The target is the pyridoxal phosphate homeostasis protein from Lentisphaerota, possibly a single domain of it. The site is a mostly helical surface with an adjoining loop, and the binder is a minibinder of 88 residues. All structures here are computed, and every effect described comes from a model's assessment of the interface, with nothing measured in the laboratory.

Target sequence: MKPQLEGIKLRISQASEQSGRRPEDVKLVAVCKTFPPEAVLEAYNAGQRMFGENRVQEMFSKAGILPPDIEWHLIGHLQGNKAVNAVRTAKMIHAVDSEDLIARINRIALASGNKQEILLEINISGEESKFGLGNEAQIMKCAEAALKSTNVELRGLMTMAPYEAPEIELRKIFSGLRELRNKIETAYSARLPELSMGMSGDYEAAIAEGATIVRIGTAIFGKRTKNAN

Starting binder sequence: DELDENGLTAEERRLLLLFSNVRRVRRQGHLLLKDDPDMSAADVEAWYEEQKDKAIKLRKFTEEQFEAARPRYEREFPGDDGGPFTAN

In silico complex, binder last:
Amino acid sequence: MKPQLEGIKLRISQASEQSGRRPEDVKLVAVCKTFPPEAVLEAYNAGQRMFGENRVQEMFSKAGILPPDIEWHLIGHLQGNKAVNAVRTAKMIHAVDSEDLIARINRIALASGNKQEILLEINISGEESKFGLGNEAQIMKCAEAALKSTNVELRGLMTMAPYEAPEIELRKIFSGLRELRNKIETAYSARLPELSMGMSGDYEAAIAEGATIVRIGTAIFGKRTKNAN
Amino acid sequence: DELDENGLTAEERRLLLLFSNVRRVRRQGHLLLKDDPDMSAADVEAWYEEQKDKAIKLRKFTEEQFEAARPRYEREFPGDDGGPFTAN
């Protein structure tokens, strides 16, 4: 695992420098869905501190038995009835896509005296089956609601590119997210420093377009091999 | 056996960390019982036992080793983990 993690970090550094950016401007979230706690601990012992999970209960359970200085990122869809344990556990919640969810997160964080970092999930590609906000009017309403919430910190935006998109399409999606972030910043005089975009197949293109968080799973944890021999 | 500042060997320190972790898991169980209306006390107990087993195995101990050491660590490092899971 350590060679895979170091290899990914090297490629992130190279992509950052090729784009005139510093390597430290790009954070790696190691996506550990489907991997056991032992694999997460191995990556942790190799220096990784930011881990991503898709489901609240899996994140909550892993956080309970793994080192407490792990920064957990919830990167999957968050149902409102799971928000209590998400807010208790996650450093950042990436897939926020409604005013109702923002209000619920705010109420929970207020009750515990905390401030919850969130990203808004944006459906840039327009595919009807994808999660995320696709309507600019609704995006602006969610951004305003989050910025007005006392116990929510809107840190930026998140998107996922289509699985097999050509690089030209990937670059348009990623630059589109950056431009939308800039529009929101101008509209509300806000700072939204995070762009969570780029996964195992496209993170270098995402970095070239300004990604600050890349979400990488199998390239770090390897292919699961069930006693292949 | 080289002892640390608390009089513990390296293995005893690993067991103390395991005990502390299992205590944290029980506190998590009380949060689940409080906040998830679909989980009964029996459901939380099953979840807790699975998590305890994972924590023990993650740290390369057996359940027998953990249970044998637990009375000592409860005596020497008392704390509140919410106790047994009960409906209410």

The target offers an exposed aromatic ring at F60, a charged edge at R88 beside V84, and a largely nonpolar patch around L41 and I65. The binder meets these with its first two helices. Helix 1 runs from N21, against target I65, past Q28 and L32 on target F60, to L31 and D35 at target R88. On helix 2, W47 and Q51 lie by target F60 and S61, while A55, L58 and R59 face the nonpolar patch. Every mutation is in the binder, and each design is built from and compared with the running best, initially the starting sequence.

The first design, Q28Y, is predicted to weaken binding greatly. Q28, on helix 1, both rests against target F60 and hydrogen bonds to its backbone. With tyrosine there, the model cannot place the binder reliably. An aromatic partner might seem natural for F60, but a bulky, rigid ring probably cannot reproduce the fit of the glutamine amide.

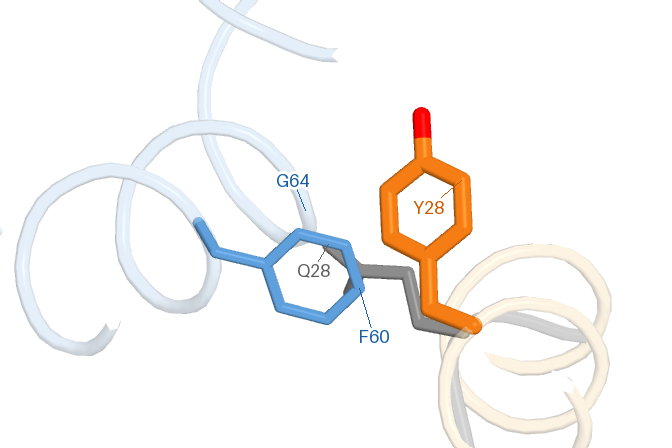
Q28Y, overlaid on the earlier pose near target F60 and G64, with the old side chain gray, the new one orange and target residues blue. Throughout, dashed lines are the polar contacts of just the one model drawn; the text follows the consensus of the predictions, so the two can differ.

With L31F, predicted affinity rises. Both leucine and phenylalanine at this helix 1 position lie against target R88, so the partner is unchanged. A plausible explanation is that the flat ring gives arginine a broader surface, perhaps with a cation–π attraction. L31F is carried forward in the running best.

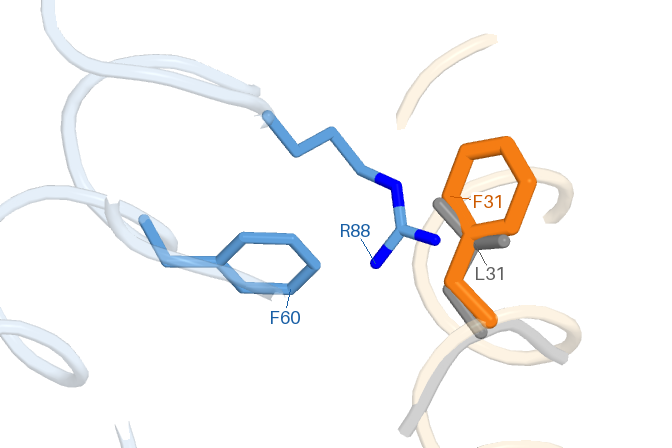
L31F beside target F60 and R88.

The pair N21G/Q28N ranks far lower. In the running best, N21 leans on target I65 and Q28 engages target F60, whereas the variant has no dependable bound arrangement. Glycine removes a side chain and tends to loosen a helix, and asparagine shortens the reach of the amide at 28. This design alone cannot separate the two effects.

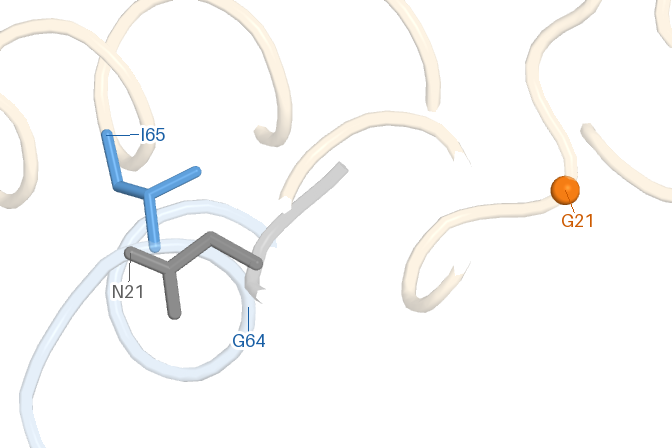
N21G, superimposed on the earlier pose, with target G64 and I65.

D35L is predicted to weaken binding severely. Binder D35 touches target V84 and forms a salt bridge with target R88. Leucine could in principle suit the valine, but it offers no charge to the arginine, and the model no longer settles on a complex. The charge pair probably matters more here than extra nonpolar surface.

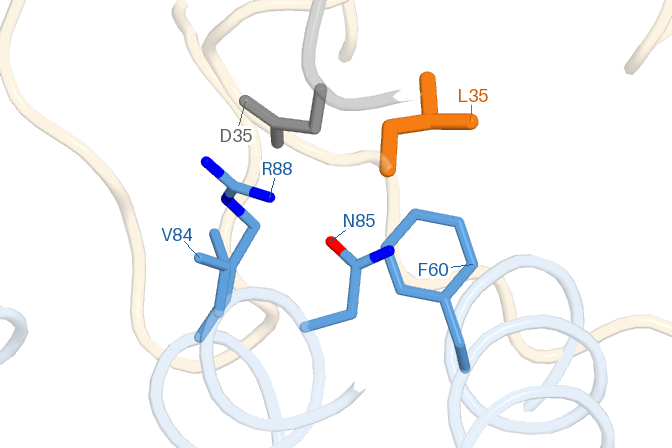
D35L, overlaid on the earlier pose, among target F60, V84, N85 and R88.

Predicted affinity falls with F31I. Isoleucine still contacts target R88, so the drop is not a matter of losing a partner. Leucine and isoleucine have now both ranked below phenylalanine, which suggests that the arginine prefers an aromatic face to a branched aliphatic group.

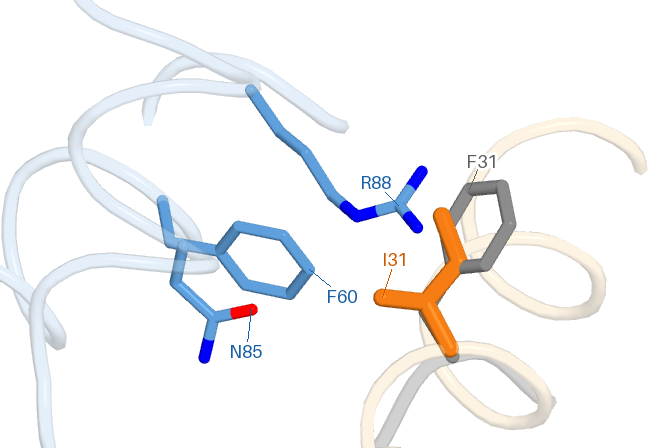
F31I with target F60, N85 and R88.

L32V/D35Q brings a large fall in predicted affinity. V32 still meets target F60, as leucine did, and Q35 still meets target V84, but the salt bridge to target R88 is gone. That loss agrees with the result for D35L. Valine is also shorter than leucine and less suited to a helix, so either mutation may contribute.

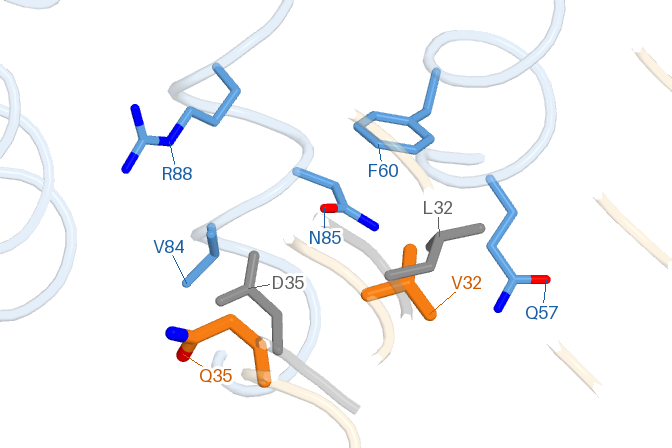
L32V/D35Q facing target Q57, F60, V84, N85 and R88.

R70F ranks lower. Position 70 is on helix 3, and neither side chain makes a lasting contact with the target. Elsewhere, however, binder R24 loses its hydrogen bonds to the backbone of target G64 and L66. The mutation may subtly shift the binder's helices, though the contacts do not show how the effect travels.

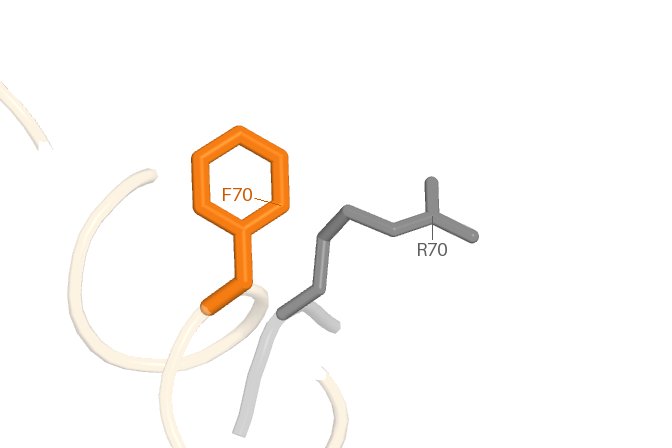
R70F, with no target residue near enough to be drawn.

For L32S, predicted affinity drops steeply. L32 lies against the ring of target F60, and with serine in its place the binder's position becomes uncertain. A small polar side chain would leave that ring less covered, so nonpolar bulk appears to be needed here.

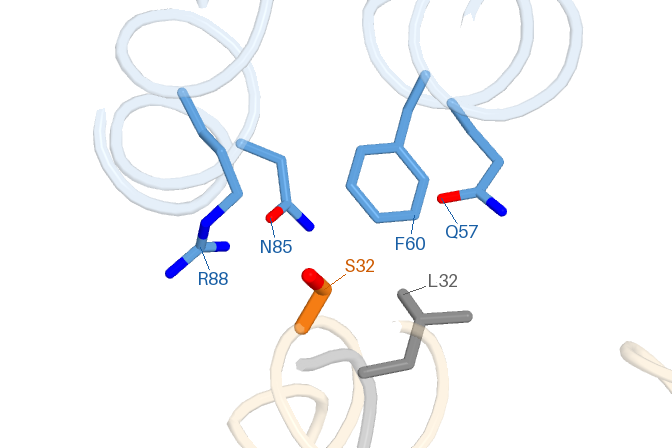
L32S, set onto the earlier pose, with target Q57, F60, N85 and R88.

F31I/R59H is predicted to weaken binding. I31 keeps the contact with target R88 and this time also reaches target F60. On helix 2, R59 only grazes target I65 in the running best, and histidine makes no consistent contact at all. Since F31I ranks lower by itself, the result says little about the histidine.

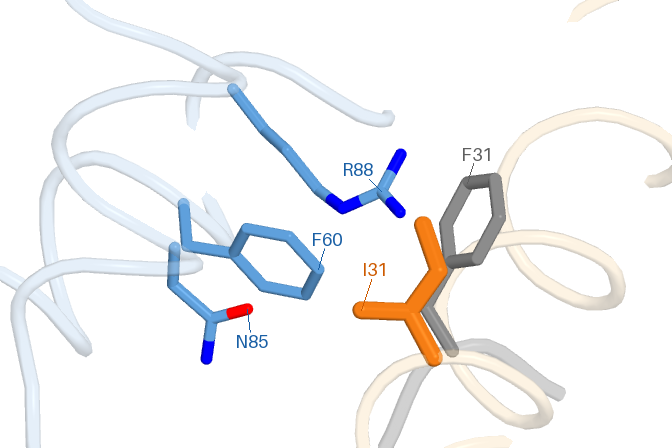
The F31I mutation of this pair, near target F60, N85 and R88.

L32G/D35Q ranks much lower. It removes both the leucine that covers target F60 and the charge that pairs with target R88, and no convincing complex emerges. Glycine may also destabilize helix 1. The result fits the earlier designs at these positions without showing which loss costs more.

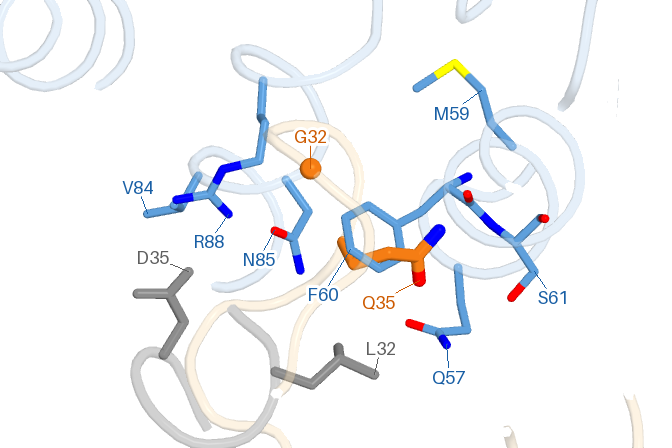
L32G/D35Q, overlaid on the earlier pose, with target Q57, M59, F60, S61, V84, N85 and R88.

Q28N on its own causes a large fall in predicted affinity, and the model again fails to dock the binder with confidence. Asparagine carries the same amide as glutamine on a chain one carbon shorter, probably too short to reach the backbone of target F60 while lying against that residue. Together with Q28Y, this points to a need for a precise length and shape. It also means that Q28N is enough to account for the N21G/Q28N result, leaving the effect of that glycine unknown.

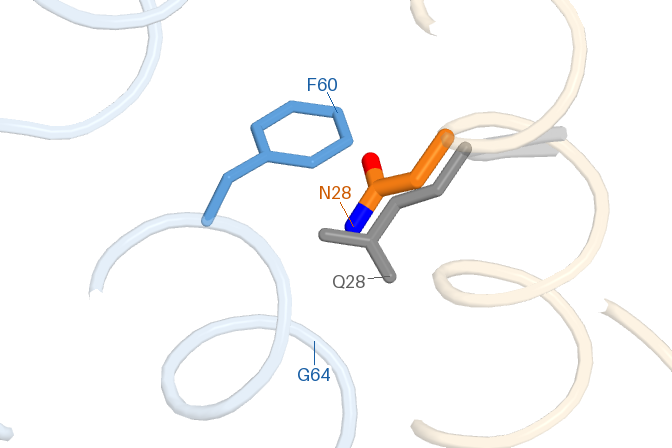
Q28N next to target F60 and G64.

F31W/L58K is predicted to weaken binding sharply. In the running best, F31 lies on target R88, and L58 of helix 2 nestles among target P37, E38, L41 and I65. The variant yields no trustworthy placement. Lysine might seem a match for E38, but it would bring a charge into mostly nonpolar surroundings, and tryptophan may be too large at 31. Neither mutation is tested alone, so both explanations remain open.

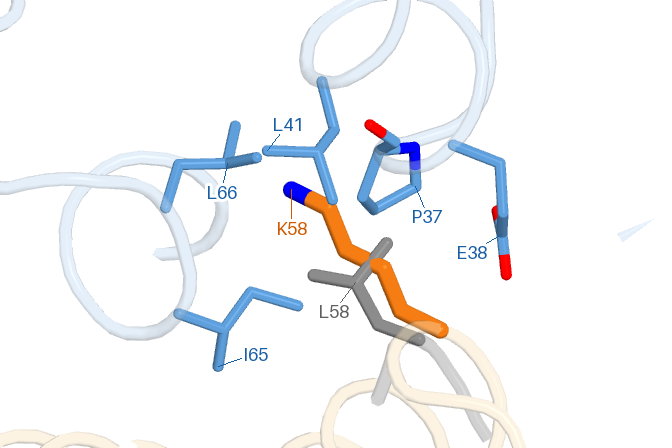
L58K, superimposed on the earlier pose, among target P37, E38, L41, I65 and L66.

A55S ranks far lower. The methyl group of A55, on helix 2, sits against target I65, and adding just a hydroxyl leaves the model unsure where the binder belongs. A hydroxyl pressed against isoleucine would give up water without gaining a hydrogen bond partner there. Serine also favors helices less than alanine does.

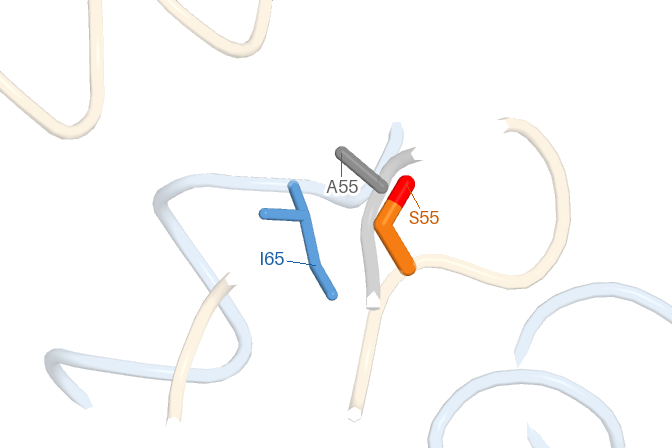
A55S, laid onto the earlier pose, beside target I65.

With N21R, predicted affinity is essentially unchanged. Arginine gives up the asparagine's contact with target I65 and only brushes target G64, L66 and P68, while binder V25 loses its contact with target G64. Position 21 seems to tolerate a long charged side chain, perhaps because it can point toward solvent. The mutation is not kept.

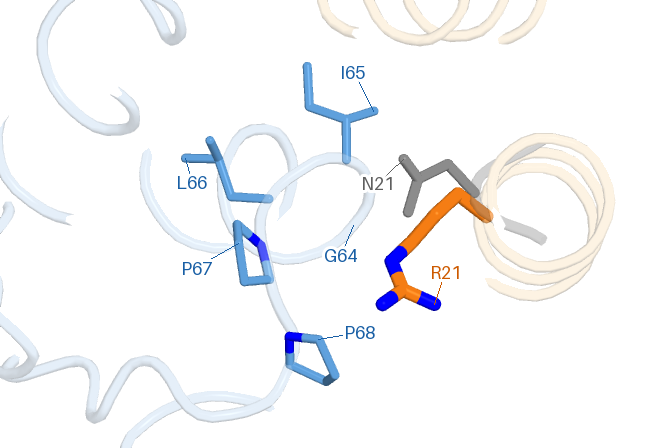
N21R alongside target G64, I65, L66, P67 and P68.

N21L/R59W is predicted to strengthen binding greatly. L21 contacts target I65 as asparagine did, now with a nonpolar side chain. Where R59 made only a glancing contact with I65, W59 lies against target L41 and P67 and hydrogen bonds to the I65 backbone. Tryptophan suits such a spot because it combines a broad ring with an NH donor. The contacts change more at 59, but the gain belongs to the pair, since neither mutation is tested separately. Both join L31F in the running best.

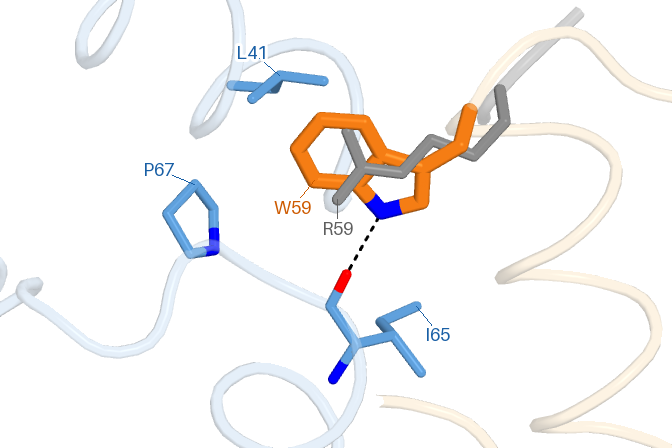
The R59W mutation of this pair, with target L41, I65 and P67.

D38E ranks about the same as the running best. Binder position 38 is in a loop, where neither aspartate nor glutamate holds a steady contact with the target. Lengthening the side chain while keeping its charge apparently matters little there, and the mutation is not carried forward.

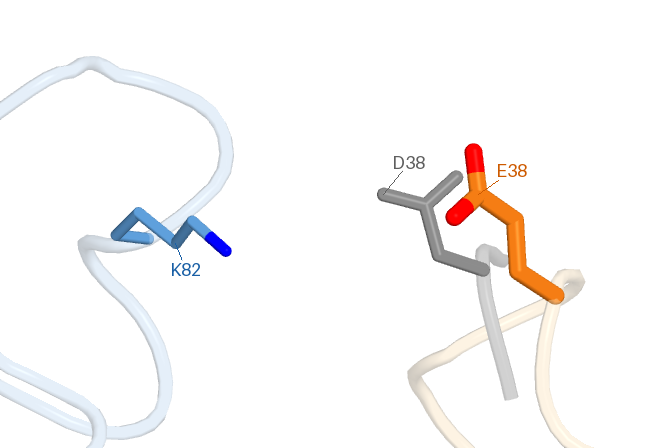
D38E near target K82.

The best design overall is therefore N21L/L31F/R59W. It ranks far higher than the starting binder, and its interface is predicted with confidence.

Final binder sequence: DELDENGLTAEERRLLLLFSLVRRVRRQGHFLLKDDPDMSAADVEAWYEEQKDKAIKLWKFTEEQFEAARPRYEREFPGDDGGPFTAN

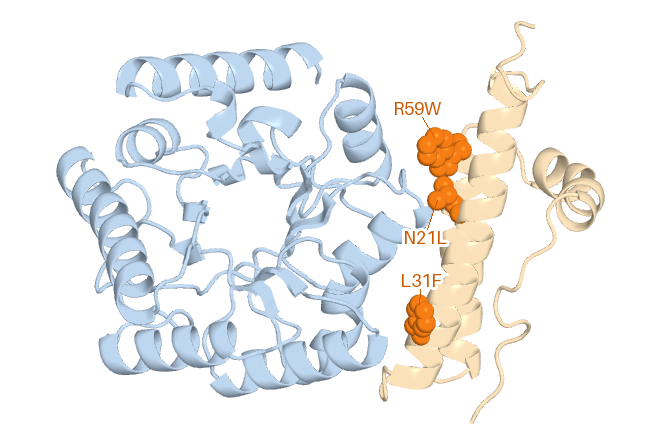
The whole final complex, with the target pale blue, the binder pale orange and the side chains that differ from the start shown as orange spheres.

The predictions favor a binder that surrounds target F60 and pairs with target R88. On helix 1, that means glutamine at 28 for the backbone hydrogen bond, leucine at 32 to cover the ring, phenylalanine at 31 against the arginine, and aspartate at 35 for the salt bridge. Binder R24, V25, W47 and Q51 add contacts along the target stretch from F60 to G64, though their own preferences are untested.

Around target L41, I65 and P67, the predictions favor nonpolar side chains of fitting size: alanine at binder position 55, leucine retained at 58, and leucine at 21 together with tryptophan at 59. They argue against a shorter or bulkier residue at 28, an aliphatic one at 31, a small polar one at 32, loss of the charge at 35 and a hydroxyl at 55. Lysine at 58 is suspect, though seen only in a pair, and the result at 70 warns that even a mutation away from the target can lower predicted affinity.